Q: The target is an Fe/B12 periplasmic-binding domain-containing protein from Fusobacterium.

Target sequence: MRVLLYTSFETTSGKKTTFDDMLQQIGAVNVASEMGISGSKRINRESVIDANPDILIIPIWKSYNTKEESAKKIFQDPGLQTVKAVQKKQVYFLPYRKLTPTSQYMIDGIEALAEVIYQK

Starting nanobody, numbered sequentially along the chain: QVQLVESGGGLVQAGGSLRLSCTASGRTSSIIIMAWFRQAPGKERDRVSAISSNGRYTWYHDSVKGRFTISRDNAKNTVYLQMNSLKPEDTAVYYCAALVVDRSAPRDLYRYWGQGTQVTVSS

A: Every structure and outcome here is computed rather than measured, with each effect judged by comparing predicted interfaces.

Q: What happens in the first trial, I32H/I33L in the binder's CDR1?

A: The pair is predicted to be harmful, so the starting design remains the current lead. H32 keeps the contact with target I26 and adds target Q25, hydrogen bonding to its backbone. L33 still meets target I107 and I110, but binder L99 loses target E111. The new bond may not make up for disturbed packing.

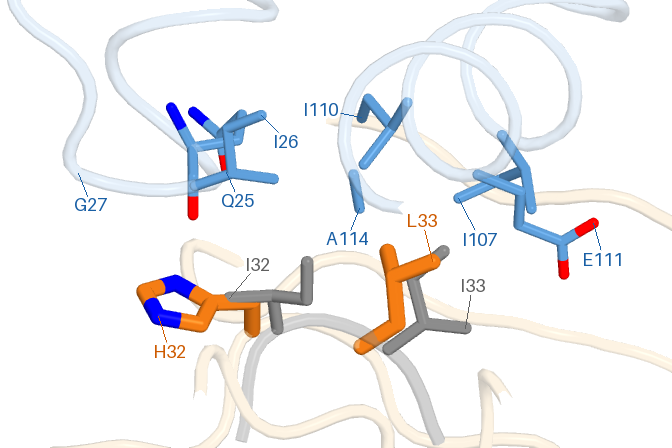
I32H/I33L beside target Q25, I26, I107 and I110, with old side chains gray, new ones orange and target residues blue. Only one of the repeated predictions is pictured each time, with dashes for its possible hydrogen bonds; the discussion ignores those that don't recur across predictions.

Q: What about Y57T/L109I, in CDR2 and CDR3?

A: This is predicted to be harmful too. Binder Y57 hydrogen bonds to target D21 and lies against Q25, M106 and I107, whereas threonine reaches only M106 and I107. Binder I109 preserves leucine's contacts with target E111 and E115, making the lost tyrosine the likelier cause.

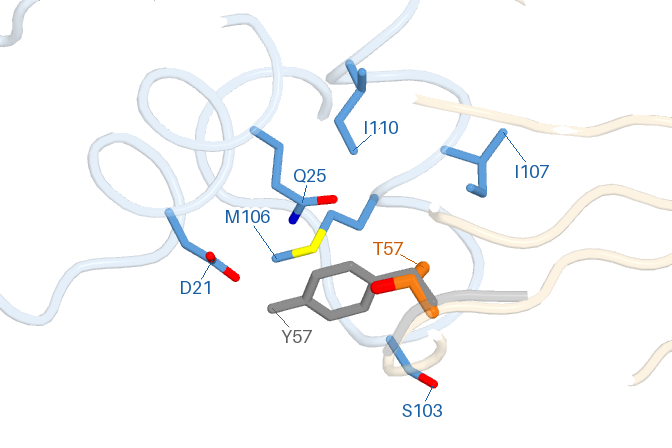
Y57T near target D21, Q25, M106 and I107.

Q: How does L99N/Y110P in CDR3 fare?

A: The prediction is that it is harmful. Both original residues rest against target E111, and Y110 hydrogen bonds to it. Asparagine only grazes it, proline makes no lasting contact, and binder L109 loses its packing as well. Gains by binder I33 and N54 apparently cannot compensate.

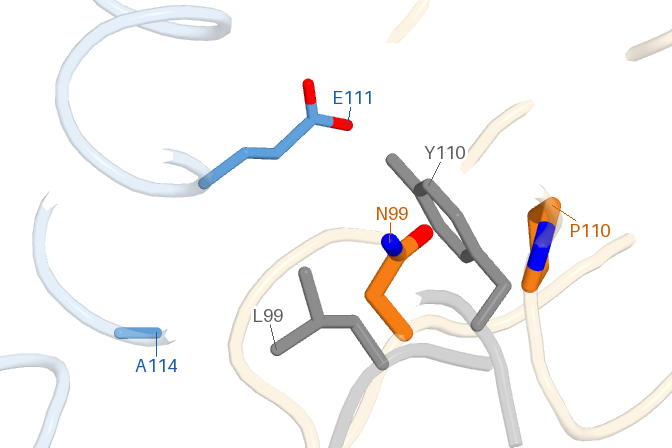
L99N/Y110P with target E111 and A114.

Q: And R56K/R107Y, in CDR2 and CDR3?

A: These are predicted to be harmless but bring no gain, so neither is kept. Lysine retains the positive charge and the salt bridge to target D21. Binder position 107 only brushes target Q119 with either side chain.

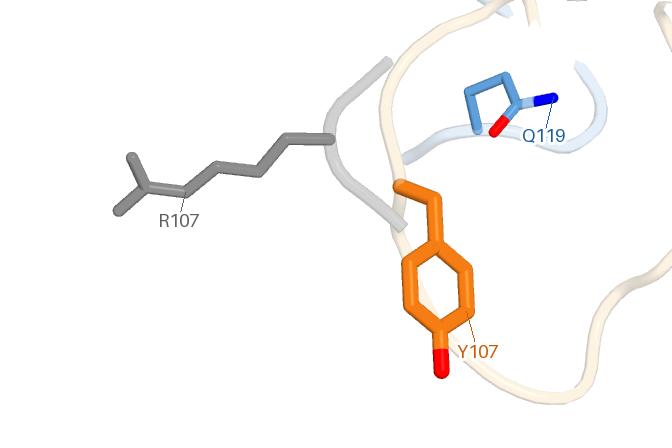
R107Y next to target Q119.

Q: What does I32W/S52M do in CDR1 and CDR2?

A: It comes out as harmful in the prediction. W32 adds target Q25 to its I26 contact, and M52 reaches target Q25, I107 and I110, where serine hardly engages. However, binder I33, L99 and V101 lose target I110, E111 and I26, respectively. The added bulk may displace these neighbors.

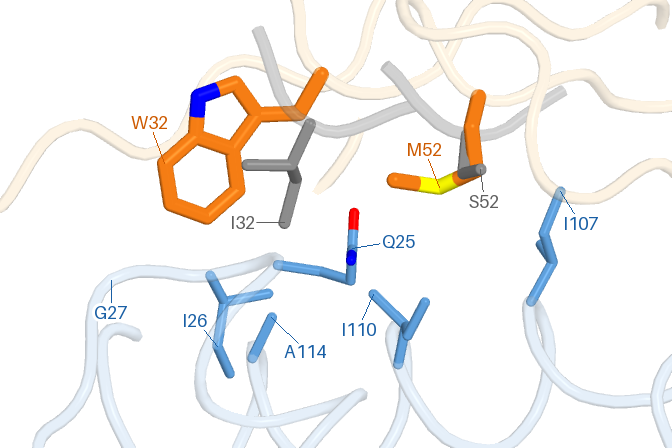
I32W/S52M among target Q25, I26, I107 and I110.

Q: How about Y57H/D102G, in CDR2 and CDR3?

A: The pair is predicted to be harmless, about level with the current lead, which stays. Histidine keeps the hydrogen bond to target D21 and the M106 contact, although other packing goes, including binder V101 against target I26. Position 102 remains peripheral. Set beside threonine, this suggests that a ring able to bond with D21 matters.

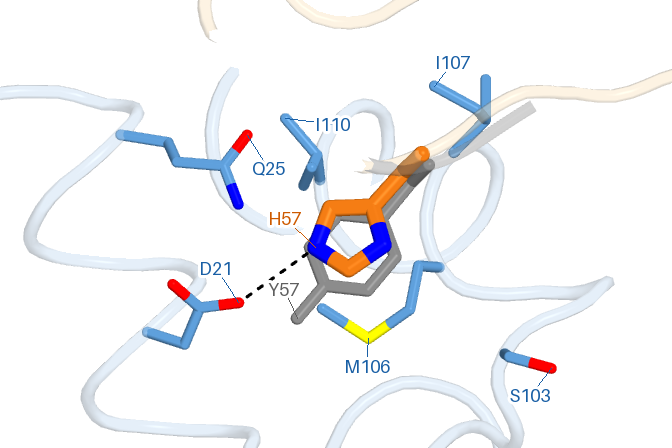
Y57H facing target D21, Q25, M106 and I107.

Q: What comes of I33N/I51G, in CDR1 and CDR2?

A: A harmful effect is predicted. Polar asparagine gives up isoleucine's close fit against the hydrophobic target residues I107 and I110. Position 51 scarcely meets the target either way, though glycine could also loosen the binder's fold.

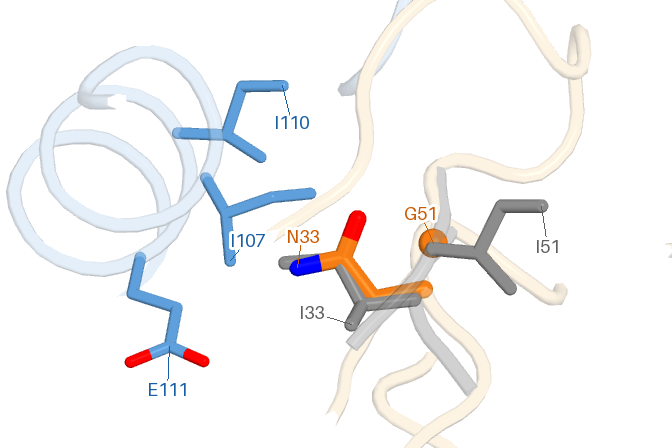
I33N/I51G opposite target I107, I110 and E111.

Q: And N54D/D102E, in CDR2 and CDR3?

A: This trial is predicted to be helpful, and both mutations enter the current lead. Where N54 only skims target Q25, D54 hydrogen bonds to it, plausibly because a carboxylate is a good acceptor for glutamine's amide. E102, like the aspartate, hardly reaches target Y118. The contacts point to D54, but its effect is not isolated.

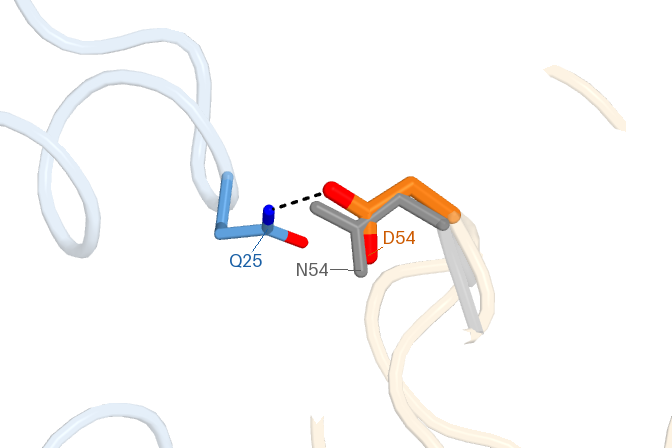
N54D alongside target Q25.

Q: What is the result of I33F/S104Y, in CDR1 and CDR3?

A: Together they are predicted to be harmful and are set aside. F33 keeps target I107 and I110 and adds E111, but binder L99 loses that same glutamate. Y104 finds no stable partner, whereas serine lightly touches the target's C-terminal residues. Two larger side chains seem to gain little in this pose.

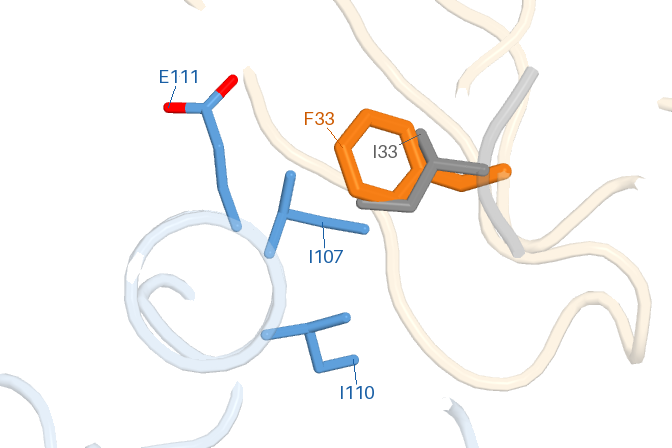
I33F beside target I107, I110 and E111.

Q: What about V101K/S104Y, both in CDR3?

A: This combination is predicted to be helpful and becomes the current lead. K101 retains valine's contacts with target I26 and Y118, presumably through its aliphatic stem. Y104 now settles against target E115, Y118 and Q119 and hydrogen bonds to the E115 backbone, while its own backbone pairs with those of target Y118 and K120. The previous trial shows none of this, so the tyrosine's value appears to depend on its surroundings.

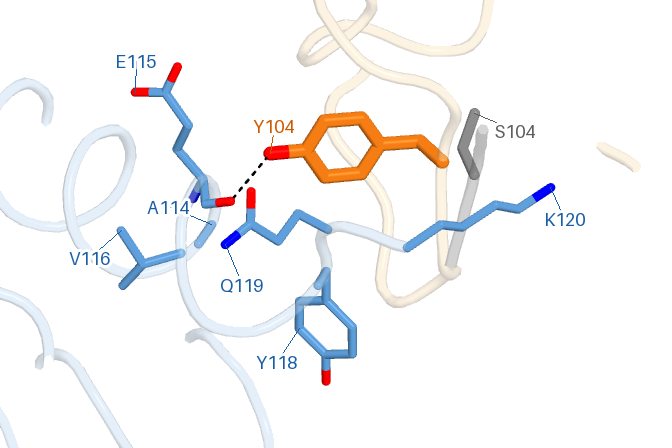
S104Y with target E115, Y118, Q119 and K120.

Q: How does Y57I/K101W, in CDR2 and CDR3, turn out?

A: It is predicted to be very harmful. I57 lies against target Q25, M106 and I107 but cannot supply the hydrogen bond to D21. W101 holds target Y118 and loses I26. Either loss could contribute, and the first echoes Y57T.

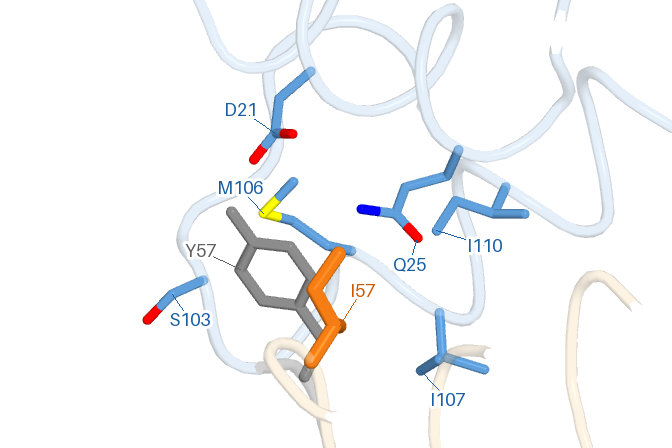
Y57I near target D21, Q25, M106 and I107.

Q: And I33F/P106K, in CDR1 and CDR3?

A: The prediction marks these as helpful, and both are carried forward. F33 again adds target E111 to I107 and I110, this time without displacing binder L99. Binder I32 also gains target Y118, and binder Y57 regains target Q25. Neither proline nor lysine at 106 has a persistent target contact, so the contacts leave that mutation's role unexplained.

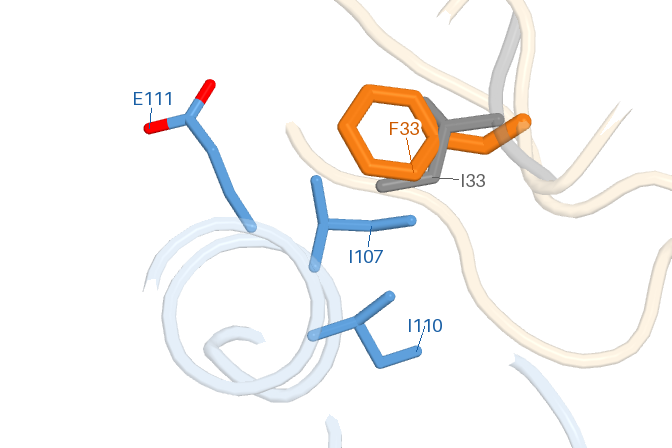
I33F facing target I107, I110 and E111.

Q: What follows from D54Q/E102Y, in CDR2 and CDR3?

A: The pair is predicted to be harmful. Y102 engages far more than glutamate does, meeting target M1, I117 and Y118 and bonding through its backbone to I26 and Y118. Yet Q54 drops the hydrogen bond to target Q25, binder Y104 loses its backbone bond to target Y118, and binder L99 and R103 lose packing. The established contacts seem to be worth more than their replacements.

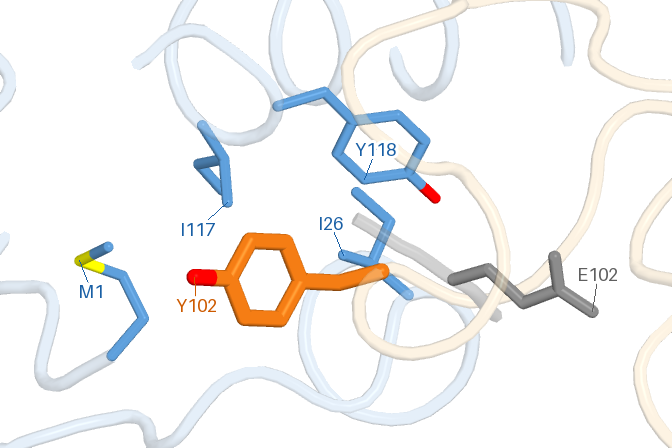
E102Y among target M1, I26, I117 and Y118, with the old binder laid onto the new pose.

Q: How about F33I/E102D, in CDR1 and CDR3?

A: Restoring these starting residues is predicted to be harmful. I33 keeps target I107 and I110 but no longer reaches E111, and binder Y57 loses target Q25. Position 102 stays marginal, which suggests, without proving it, that phenylalanine matters in this background.

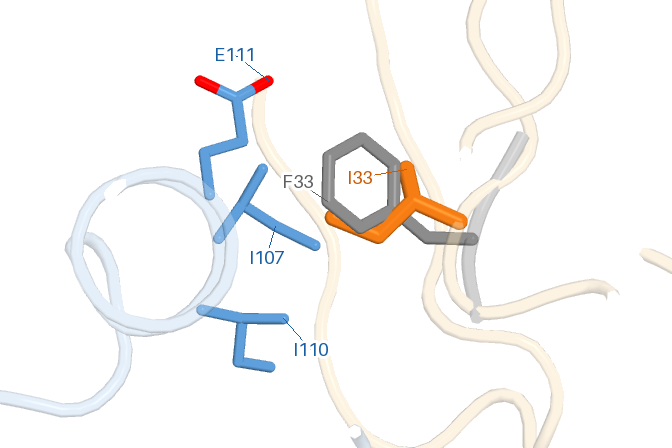
F33I next to target I107, I110 and E111.

Q: What does F33Y/Y110F do in CDR1 and CDR3?

A: Its predicted effect is very harmful. Y33 gains a hydrogen bond to the backbone of target I107 but leaves E111. Binder F110, lacking the hydroxyl, loses the hydrogen bond and most contact with target E111. Nearby packing shifts too, with binder A50 and Y57 coming off target I107. Hydroxyl placement appears important, though the two effects cannot be separated.

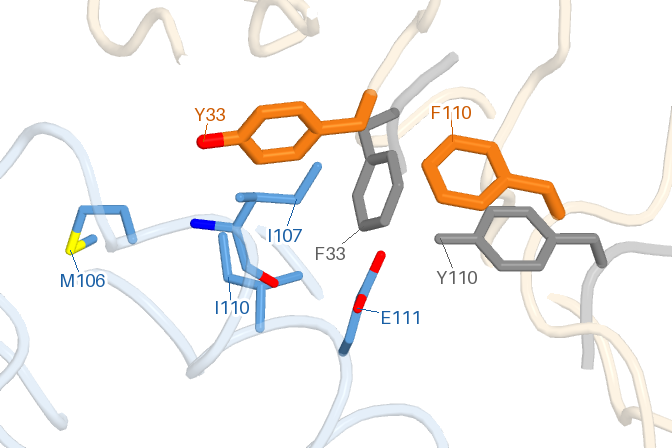
F33Y/Y110F with target I107, I110 and E111.

Q: And L99W/R103Y, both in CDR3?

A: This is also predicted to be severely harmful. W99 adds target A114 to its E111 contact, while Y103 trades arginine's hydrogen bond to the target Q119 backbone and contact with K120 for packing against Y118. Binder K101 loses target I26 and Y118, and binder I32 also loses Y118. The large rings may push the loop out of place.

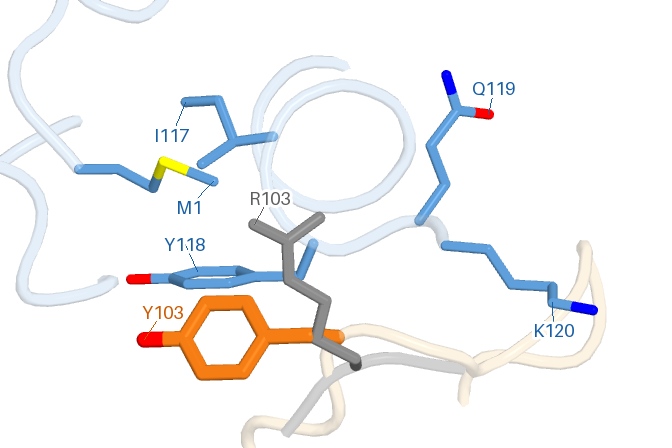
R103Y beside target Y118, Q119 and K120.

Q: What happens with S52I/R103M, in CDR2 and CDR3?

A: They are predicted to be harmful, leaving the current lead in place. I52 fits closer than serine to target Q25 and I107, but binder Y57 loses both, and binder L99 loses target E111. M103 lies along target Y118, Q119 and K120 without arginine's hydrogen bond. Crowding at 52 and that missing bond are both plausible causes.

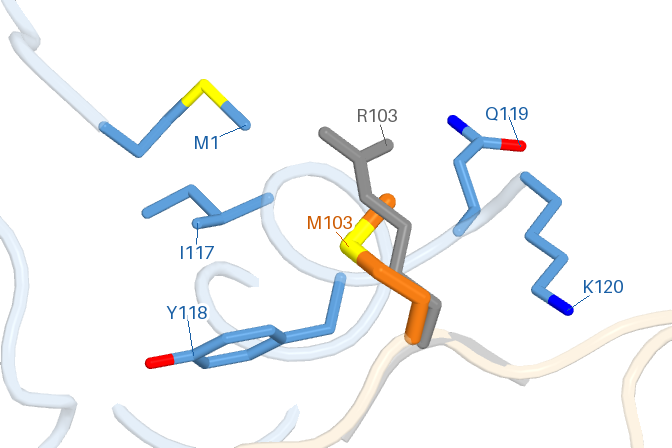
R103M near target Y118, Q119 and K120.

Q: Which design is best overall?

A: The one carrying I33F/N54D/V101K/D102E/S104Y/P106K. It is predicted to be far better than the start, and its interface is modelled with confidence.

Final sequence: QVQLVESGGGLVQAGGSLRLSCTASGRTSSIIFMAWFRQAPGKERDRVSAISSDGRYTWYHDSVKGRFTISRDNAKNTVYLQMNSLKPEDTAVYYCAALVKERYAKRDLYRYWGQGTQVTVSS

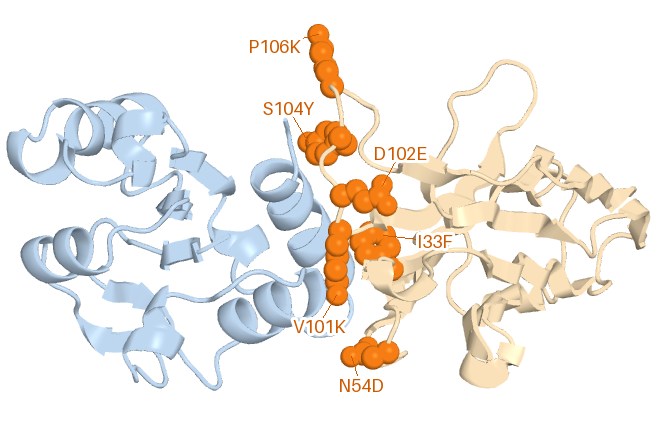
The whole final complex, with the target pale blue, the binder pale orange and side chains that differ from the start as orange spheres.

Q: What does this target want from a binder?

A: The predictions favor hydrophobic cover for target I107 from binder F33, A50, Y57 and W59, and aliphatic contact with target I26 and Y118 from binder I32 and K101.

Around these, they favor matched polar partners. Target D21 takes a positive charge at binder 56 and a hydrogen-bonding ring at 57, while target Q25 takes an acceptor such as binder D54. Binder R47 forms salt bridges with target D108 and E111, and the latter also receives binder Y110's hydrogen bond and packing from L99 and L109. At the target's C-terminal end, binder R103 and Y104 bond to the backbone.

They disfavor combinations that remove these hydrogen bonds, put polar groups at binder 33, or add bulk at 32, 52 or 99, where new contacts come with losses nearby. Because the mutations come in pairs, these preferences are inferences, and I33F and S104Y show that the same mutation can fare differently with different partners.